# Refining a minibinder against a ubiquitin-like domain

An isoleucine, a side chain with nothing to offer but greasy surface, sat on a strand in the middle of the binding site. The target was a eukaryotic ubiquitin-like domain-containing protein, and the binder an 87-residue miniprotein. All structures and effects here came from prediction rather than measurement, so real binding may differ.

Target sequence: MKLTIKTLQGVAFSLDAELTDAVLAVKRKIEEMQQFPVSQQKLIHAGKVLKDDSTLAEYNVKENDFLVVMVTKPKAAKPSAATSTNSPAPTASSSASAWLLLR

Starting binder: SNYYYYYKRYEYRIRGFTITIIVGRRENRGFLLNTTVRERERGREYTRNEPQFIPDEEEEYIEDIVKAIVLSYDLMIEKYGYFINNQ

The predicted pose of the binder on its target:
């Protein structure tokens, strides 16, 4: 069956899929066509974010339906990395730190 | 602890429907998105009772996820003319 994939930026393209296909398989096709890494893709159909290990049939996807794809950046690479060398100014951590929370 | 400070509400009007998405934050455990869809003419409310979980590391993408959900509804309404019962 033919599906139309749309992005938030208005890009649209078509791909062939089967109702028995896993969502992950569709993401792999999208990666081949648009170079969006599979791990960064979210697919949405009829208001639902699709789970990788579910099938298109489980979401009632029909022929010539639309899927919306968006990209999120992976975040798990550095769970504890302080983002930058920016040392927090210790002046804000005076023992009376309650003043800081009021703002 | 309560995270009501991170509470957000999004409302969109699309093709005779109002789509409301309420984002709740749970104490460093990510976000829950709840969508309510209301047909304005008849006042009938469709409620999606399945909260959708978004992990903390995707916080910066919450607005884009909301837009993608809304776009998926817009496309469905355009194609079918009415909401499809997809429960």

The binder laid a helix across the target's Leu8, Ile44, Val68 and Met70, with a strand and loops alongside. Each candidate added mutations to the parent sequence, meaning the best design so far, and was compared with it.

## 1. Positions 48, 52 and 75

Binding after mutating arginine 48 to tyrosine, glutamine 52 to leucine and leucine 75 to alanine was predicted to be weaker. Gln52 had hydrogen-bonded to the backbone of target Gly47 and Val49, whereas leucine, lacking polar side-chain atoms, merely rested against Val49. In the helix, Ala75 kept target Phe66 but no longer reached Lys6. Tyr48's closer contact with target Lys48 apparently could not compensate, and the parent sequence stayed.

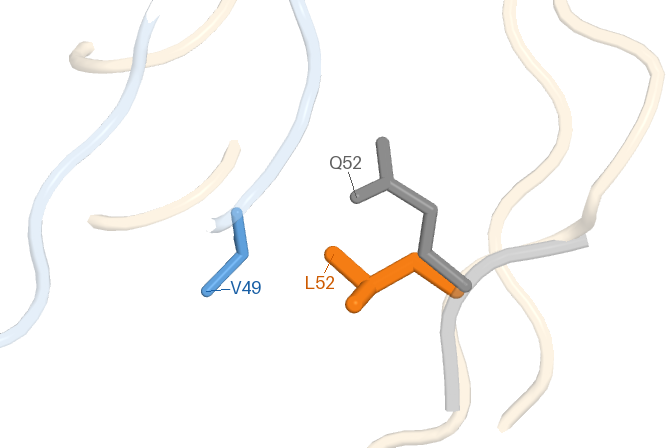
Glutamine 52 to leucine near target Val49, with the old binder overlaid on the new pose, the old side chain gray, the new orange and the target blue. Dashes in these pictures mark polar contacts in a single prediction; the text follows the consensus of the predictions, so the two can differ.

## 2. Positions 71, 79 and 84

The combination of leucine 71 to tryptophan, lysine 79 to tyrosine and isoleucine 84 to asparagine was worth a look, because it impaired modelled binding. Trp71 spread beyond target Val68 to Lys6, Thr7 and Leu8, but the binder shifted and its Ser72 left target Ile44. Tyr79 leaned on target Phe66, giving up lysine's salt bridge to Asp65 and hydrogen bonds to the Glu63 and Asn64 backbone. Position 84 made no lasting contact. Extra bulk seemed a poor trade for polar anchoring, and none was kept.

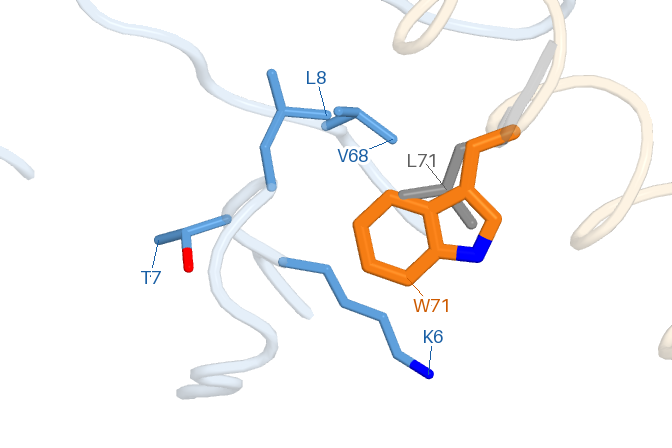
Leucine 71 to tryptophan, overlaid, with target Lys6, Thr7, Leu8 and Val68.

## 3. Positions 69, 75 and 80

The helix mutations isoleucine 69 to asparagine, leucine 75 to isoleucine and tyrosine 80 to phenylalanine greatly weakened predicted binding. Asn69 still touched target Gly47, and Ile75 still met target Lys6 and Phe66. Without a hydroxyl, however, Phe80 lost the hydrogen bond to target Asp65, and neighbouring Lys79 lost its backbone bonds. That unravelling may explain the drop, though a polar Asn69 could also have contributed. The candidate was discarded.

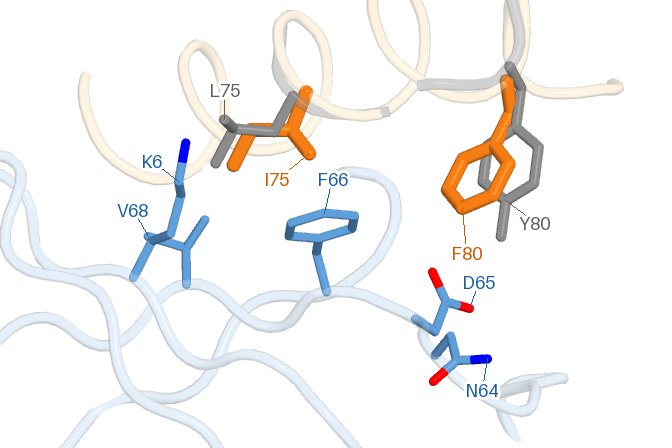
Leucine 75 to isoleucine and tyrosine 80 to phenylalanine, overlaid, with target Lys6, Asn64, Asp65, Phe66 and Val68.

## 4. Positions 57 and 73

With glutamate 57 to glutamine and tyrosine 73 to phenylalanine, computed binding was about the same. Phe73 covered target Ala46 and Gly47 as tyrosine had, suggesting that the ring did the work here and the hydroxyl was spare. Loop residue 57 let go of target Lys75 at no evident cost. The parent sequence was unchanged.

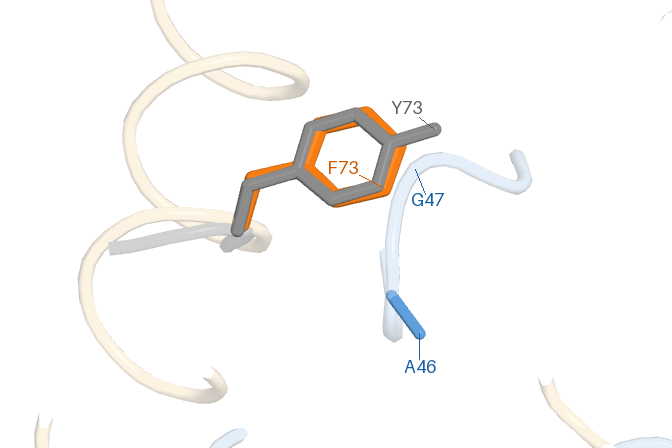
Tyrosine 73 to phenylalanine beside target Ala46 and Gly47.

## 5. Positions 64 and 65

Aspartate 64 to tyrosine with isoleucine 65 to methionine deserved a look, because the pair hardly moved predicted binding. Tyr64 kept target Leu8 but lost Met70, while the longer Met65 added target Val49 to Lys42 and Met70. As the binder resettled, Gln52 traded its backbone hydrogen bonds for contact with target Val49, and Ile69 left target Gly47. Gains and losses may have cancelled, and neither mutation was retained.

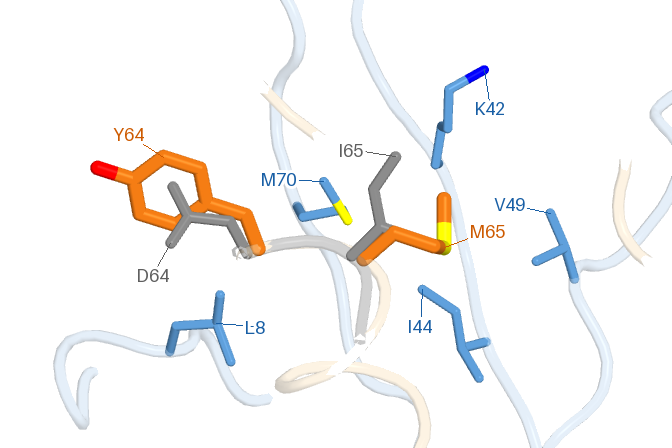
Isoleucine 65 to methionine and aspartate 64 to tyrosine, overlaid, with target Leu8, Lys42, Ile44, Val49 and Met70.

## 6. Positions 48 and 50

Two loop mutations, arginine 48 to leucine and glutamate 50 to glutamine, left expected binding much as it was. Arg48 had only grazed target Lys48 and Glu50 had held nothing steadily, so there was little to lose. Neither replacement engaged the target, although binder Leu71 gained contact with target Leu8. The parent sequence stood.

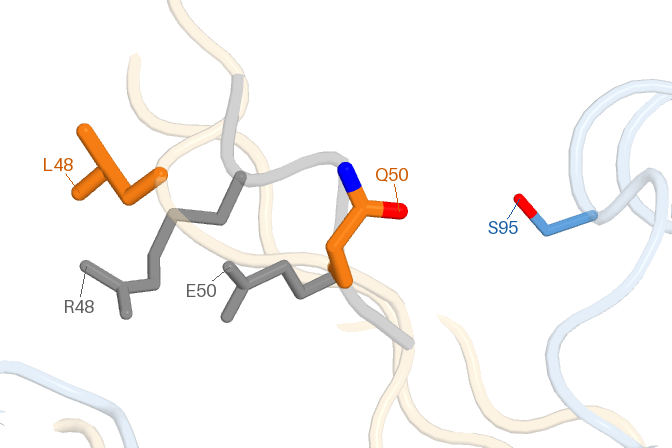
Arginine 48 to leucine and glutamate 50 to glutamine, overlaid, with target Ser95.

## 7. Positions 48 and 68

After arginine 48 to glutamate and alanine 68 to phenylalanine, modelled binding was weaker. Ala68 had sat against target Ile44, and the ring also reached Leu8, Val68, Val69 and Met70. Yet binder Ser72 came off Ile44 and Asp64 off Leu8, while Tyr61 picked up Met70. Glu48 found no steady partner. The ring probably propped the helix out of its seat, and the pair was dropped.

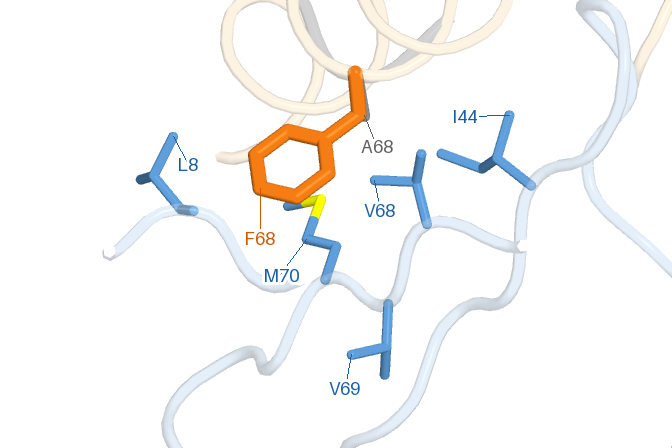
Alanine 68 to phenylalanine, overlaid, among target Leu8, Ile44, Val68, Val69 and Met70.

## 8. Positions 67 and 75

Lysine 67 to arginine with leucine 75 to lysine was informative, because predicted binding barely changed. Arg67 only brushed target Leu8, where lysine had rested firmly. Binder Lys75 brought a like charge near target Lys6 but preserved contact with both Lys6 and Phe66, presumably because its long hydrocarbon stem could stand in for leucine. Neither was carried forward.

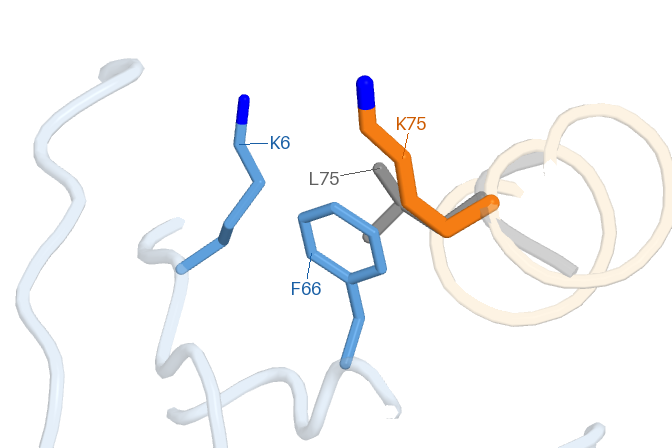
Leucine 75 to lysine, overlaid, beside target Lys6 and Phe66.

## 9. Positions 64, 75 and 80

Along the helix, aspartate 64 to leucine, leucine 75 to valine and tyrosine 80 to methionine weakened computed binding. Leu64 kept target Met70 but lost Leu8, which Leu71 picked up. Val75, like alanine earlier, fell short of target Lys6. Met80 abandoned target Asp65, and Lys79 again lost its backbone bonds, hinting that Tyr80 helped hold its neighbour in place. The parent sequence remained.

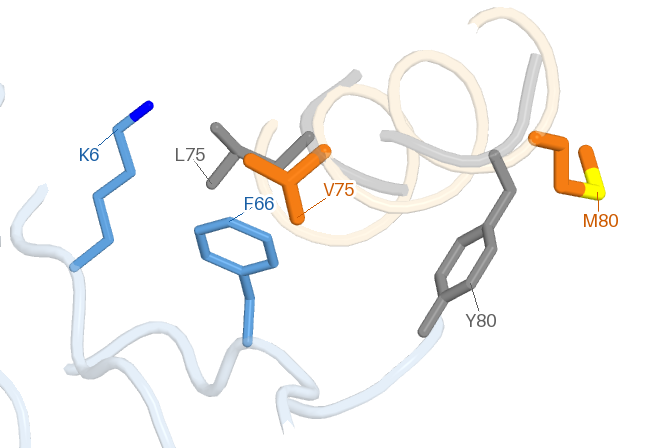
Leucine 75 to valine and tyrosine 80 to methionine, overlaid, with target Lys6 and Phe66.

## 10. Positions 57 and 76

Binding after glutamate 57 to glutamine and methionine 76 to lysine was expected to be about the same. Gln57 again released target Lys75, and Lys76 only skimmed target Ala46, where methionine had packed. Binder Lys79 stopped resting on target Asn64 but kept its polar bonds. The lost contacts thus looked peripheral, and the parent sequence stayed.

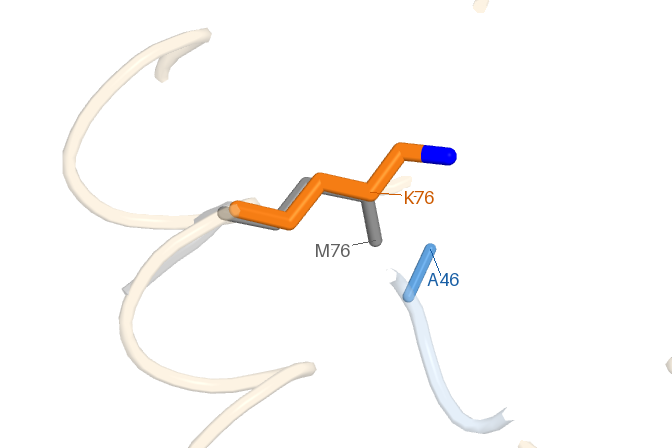
Methionine 76 to lysine, overlaid, near target Ala46.

## 11. Positions 5 and 52

Tyrosine 5 to arginine with glutamine 52 to asparagine merited a look, because it improved predicted binding. Asn52 kept the hydrogen bonds to the backbone of target Gly47 and Val49, and its packing moved from Lys48 to Val49. The shorter amide may have made the same bonds with less flexibility to give up. Arg5 barely reached target Trp99, where tyrosine had made no steady contact, but its share could not be separated. This became the parent sequence.

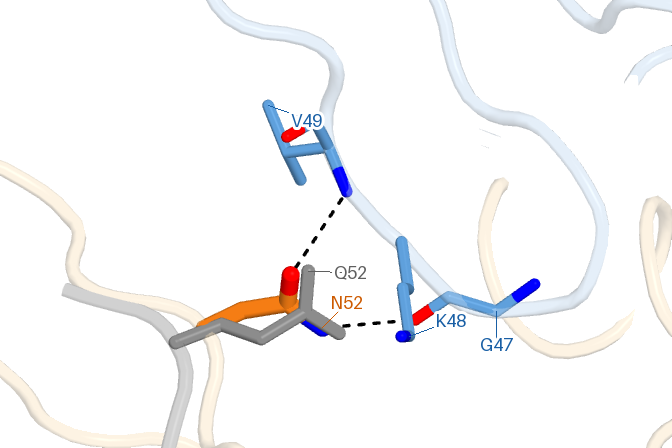
Glutamine 52 to asparagine beside target Gly47, Lys48 and Val49.

## 12. Positions 5 and 48

The strand and loop mutations arginine 5 to glutamine and arginine 48 to glutamate left modelled binding about level. In the new parent sequence, Arg48 hydrogen-bonded to the backbone of target Ala46 but crowded the like-charged target Lys48. Glu48 exchanged both for a salt bridge to that lysine, perhaps an even trade. Gln5 lost the faint touch on target Trp99. Neither was adopted.

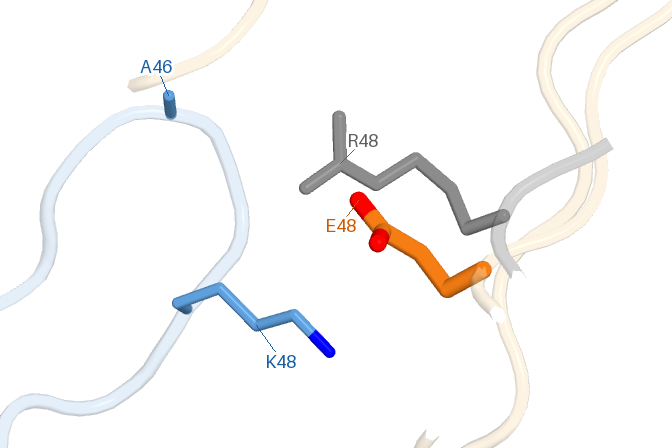
Arginine 48 to glutamate with target Ala46 and Lys48.

## 13. Positions 29, 48 and 83

After arginine 29 to valine, arginine 48 to aspartate and phenylalanine 83 to proline, predicted binding was stronger. Asp48 replaced repulsion with a salt bridge to target Lys48 and, unlike glutamate, also packed against it. Val29 stayed clear of the target, and Pro83 just brushed target Ala46. In the shifted pose, binder Ile54 met target Lys42, and Asn85 hydrogen-bonded to target Asp65 and the Asn60 backbone. Proline may have steadied that tail, but the credit belonged to the trio, which entered the parent sequence.

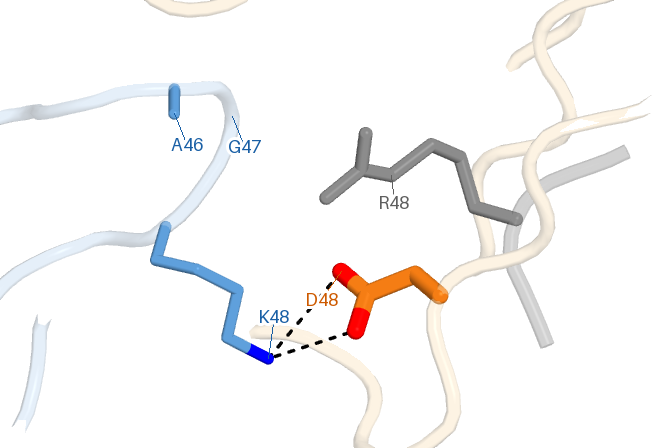
Arginine 48 to aspartate with target Ala46, Gly47 and Lys48.

## 14. Positions 27 and 57

Glutamate 27 to isoleucine with glutamate 57 to serine was worth examining, because it scarcely moved computed binding. Position 27 had no steady target contact either way, and Ser57 gave up only a glancing one with target Lys75. Binder Asp64 regained target Met70 without evident benefit. Position 57 again looked tolerant, and the parent sequence was kept.

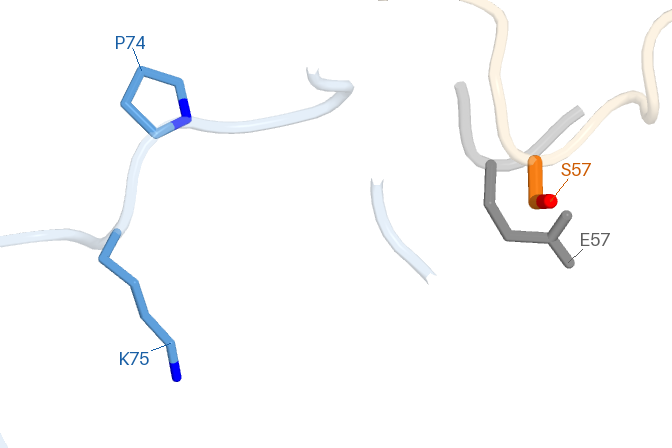
Glutamate 57 to serine near target Pro74 and Lys75.

## 15. Positions 5 and 59

In a strand and the helix, arginine 5 to leucine and glutamate 59 to asparagine left predicted binding essentially as it was. Neither position engaged the target before or after. Elsewhere, binder Glu60 gained a salt bridge to target Lys75 while Asn85 lost its bond to target Asp65, possibly offsetting changes. Neither mutation was retained.

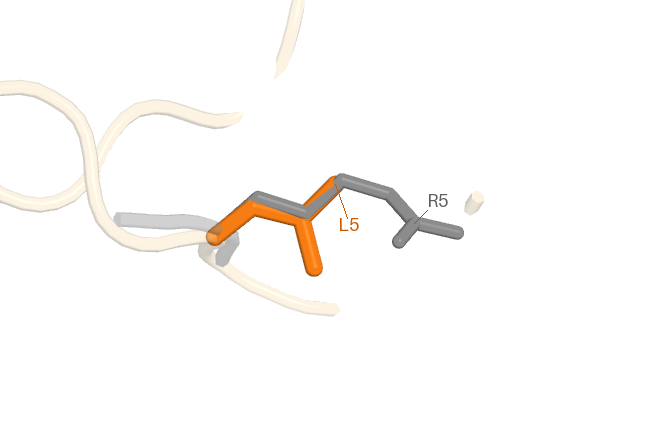
Arginine 5 to leucine, overlaid, with no target residue near enough to draw.

## 16. Positions 4, 48 and 69

Binding after tyrosine 4 to lysine, aspartate 48 to lysine and isoleucine 69 to valine was modelled as weaker. The charge reversal at position 48 removed both the salt bridge and the packing with target Lys48, a plausible cause. Val69 still touched target Gly47, and position 4 remained out of contact. Binder Ile54 also left target Lys42, and Asn85 released target Asp65. The parent sequence stood.

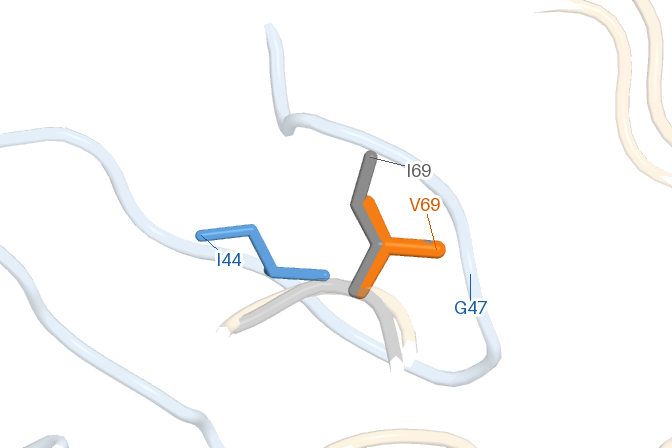
Isoleucine 69 to valine beside target Ile44 and Gly47.

## 17. Positions 69 and 85

Isoleucine 69 to tyrosine with asparagine 85 to histidine repaid a look, because it impaired predicted binding. Tyr69 reached beyond target Gly47 to Ile44 and Val49. His85 kept the bond to the target Asn60 backbone but swapped Asp65 for His45. Meanwhile binder Ile54, Leu71 and Ser72 came off target Lys42, Leu8 and Ile44, respectively. A large ring seemed once more to have displaced its neighbours, and the pair was set aside.

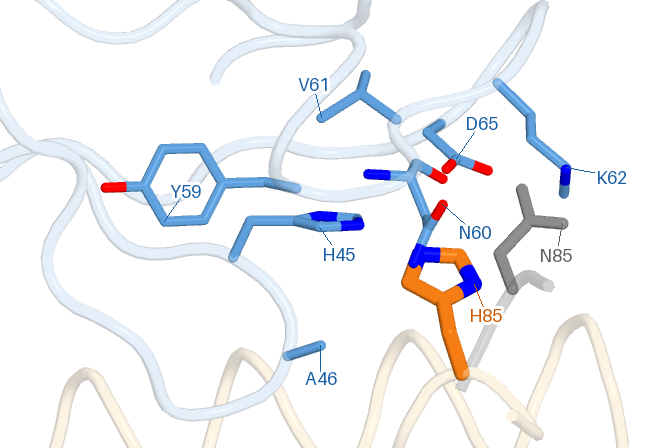
Asparagine 85 to histidine with target His45, Ala46, Tyr59, Asn60, Val61, Lys62 and Asp65.

## What this target wanted

Candidate 13 was the best overall, carrying Arg5, Val29, Asp48, Asn52 and Pro83. It was predicted to bind far better than the starting design, with a confidently modelled interface.

Final binder: SNYYRYYKRYEYRIRGFTITIIVGRRENVGFLLNTTVRERERGREYTDNEPNFIPDEEEEYIEDIVKAIVLSYDLMIEKYGYPINNQ

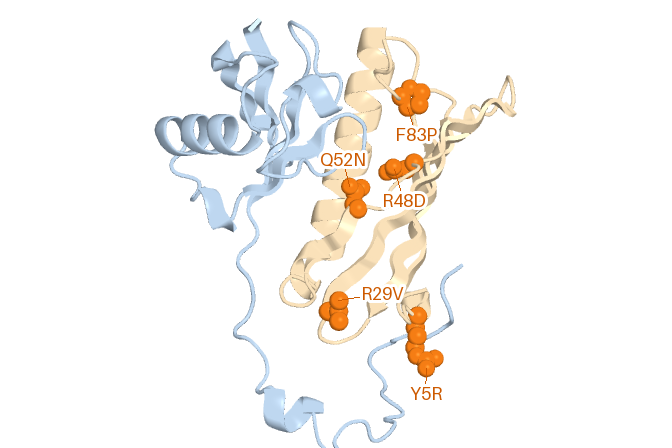
The final complex, with the target pale blue, the binder pale orange and side chains differing from the start as orange spheres.

The predictions favored a close-lying helix, with small Ala68 and Ser72 over target Ile44 and aliphatic Ile65, Ile69 and Leu71 around them. Binder position 73 accepted either ring tried against target Ala46 and Gly47, and position 75 seemed to need enough length to span target Lys6 and Phe66.

Around the rim, they favored polar partners: Lys79 and Tyr80 at target Asp65, supported by Asn85, an amide at position 52 for the target Gly47 and Val49 backbone, and aspartate at position 48 facing target Lys48. Binder positions 5, 27, 57, 59 and 76 tolerated change.

The predictions argued against replacing binder Lys79 or Tyr80, returning a positive charge to position 48, or putting large aromatics at 68, 69 or 71. Although never tested alone, each of those rings touched more of the target while Ser72 lost Ile44, and each came with weaker predicted binding.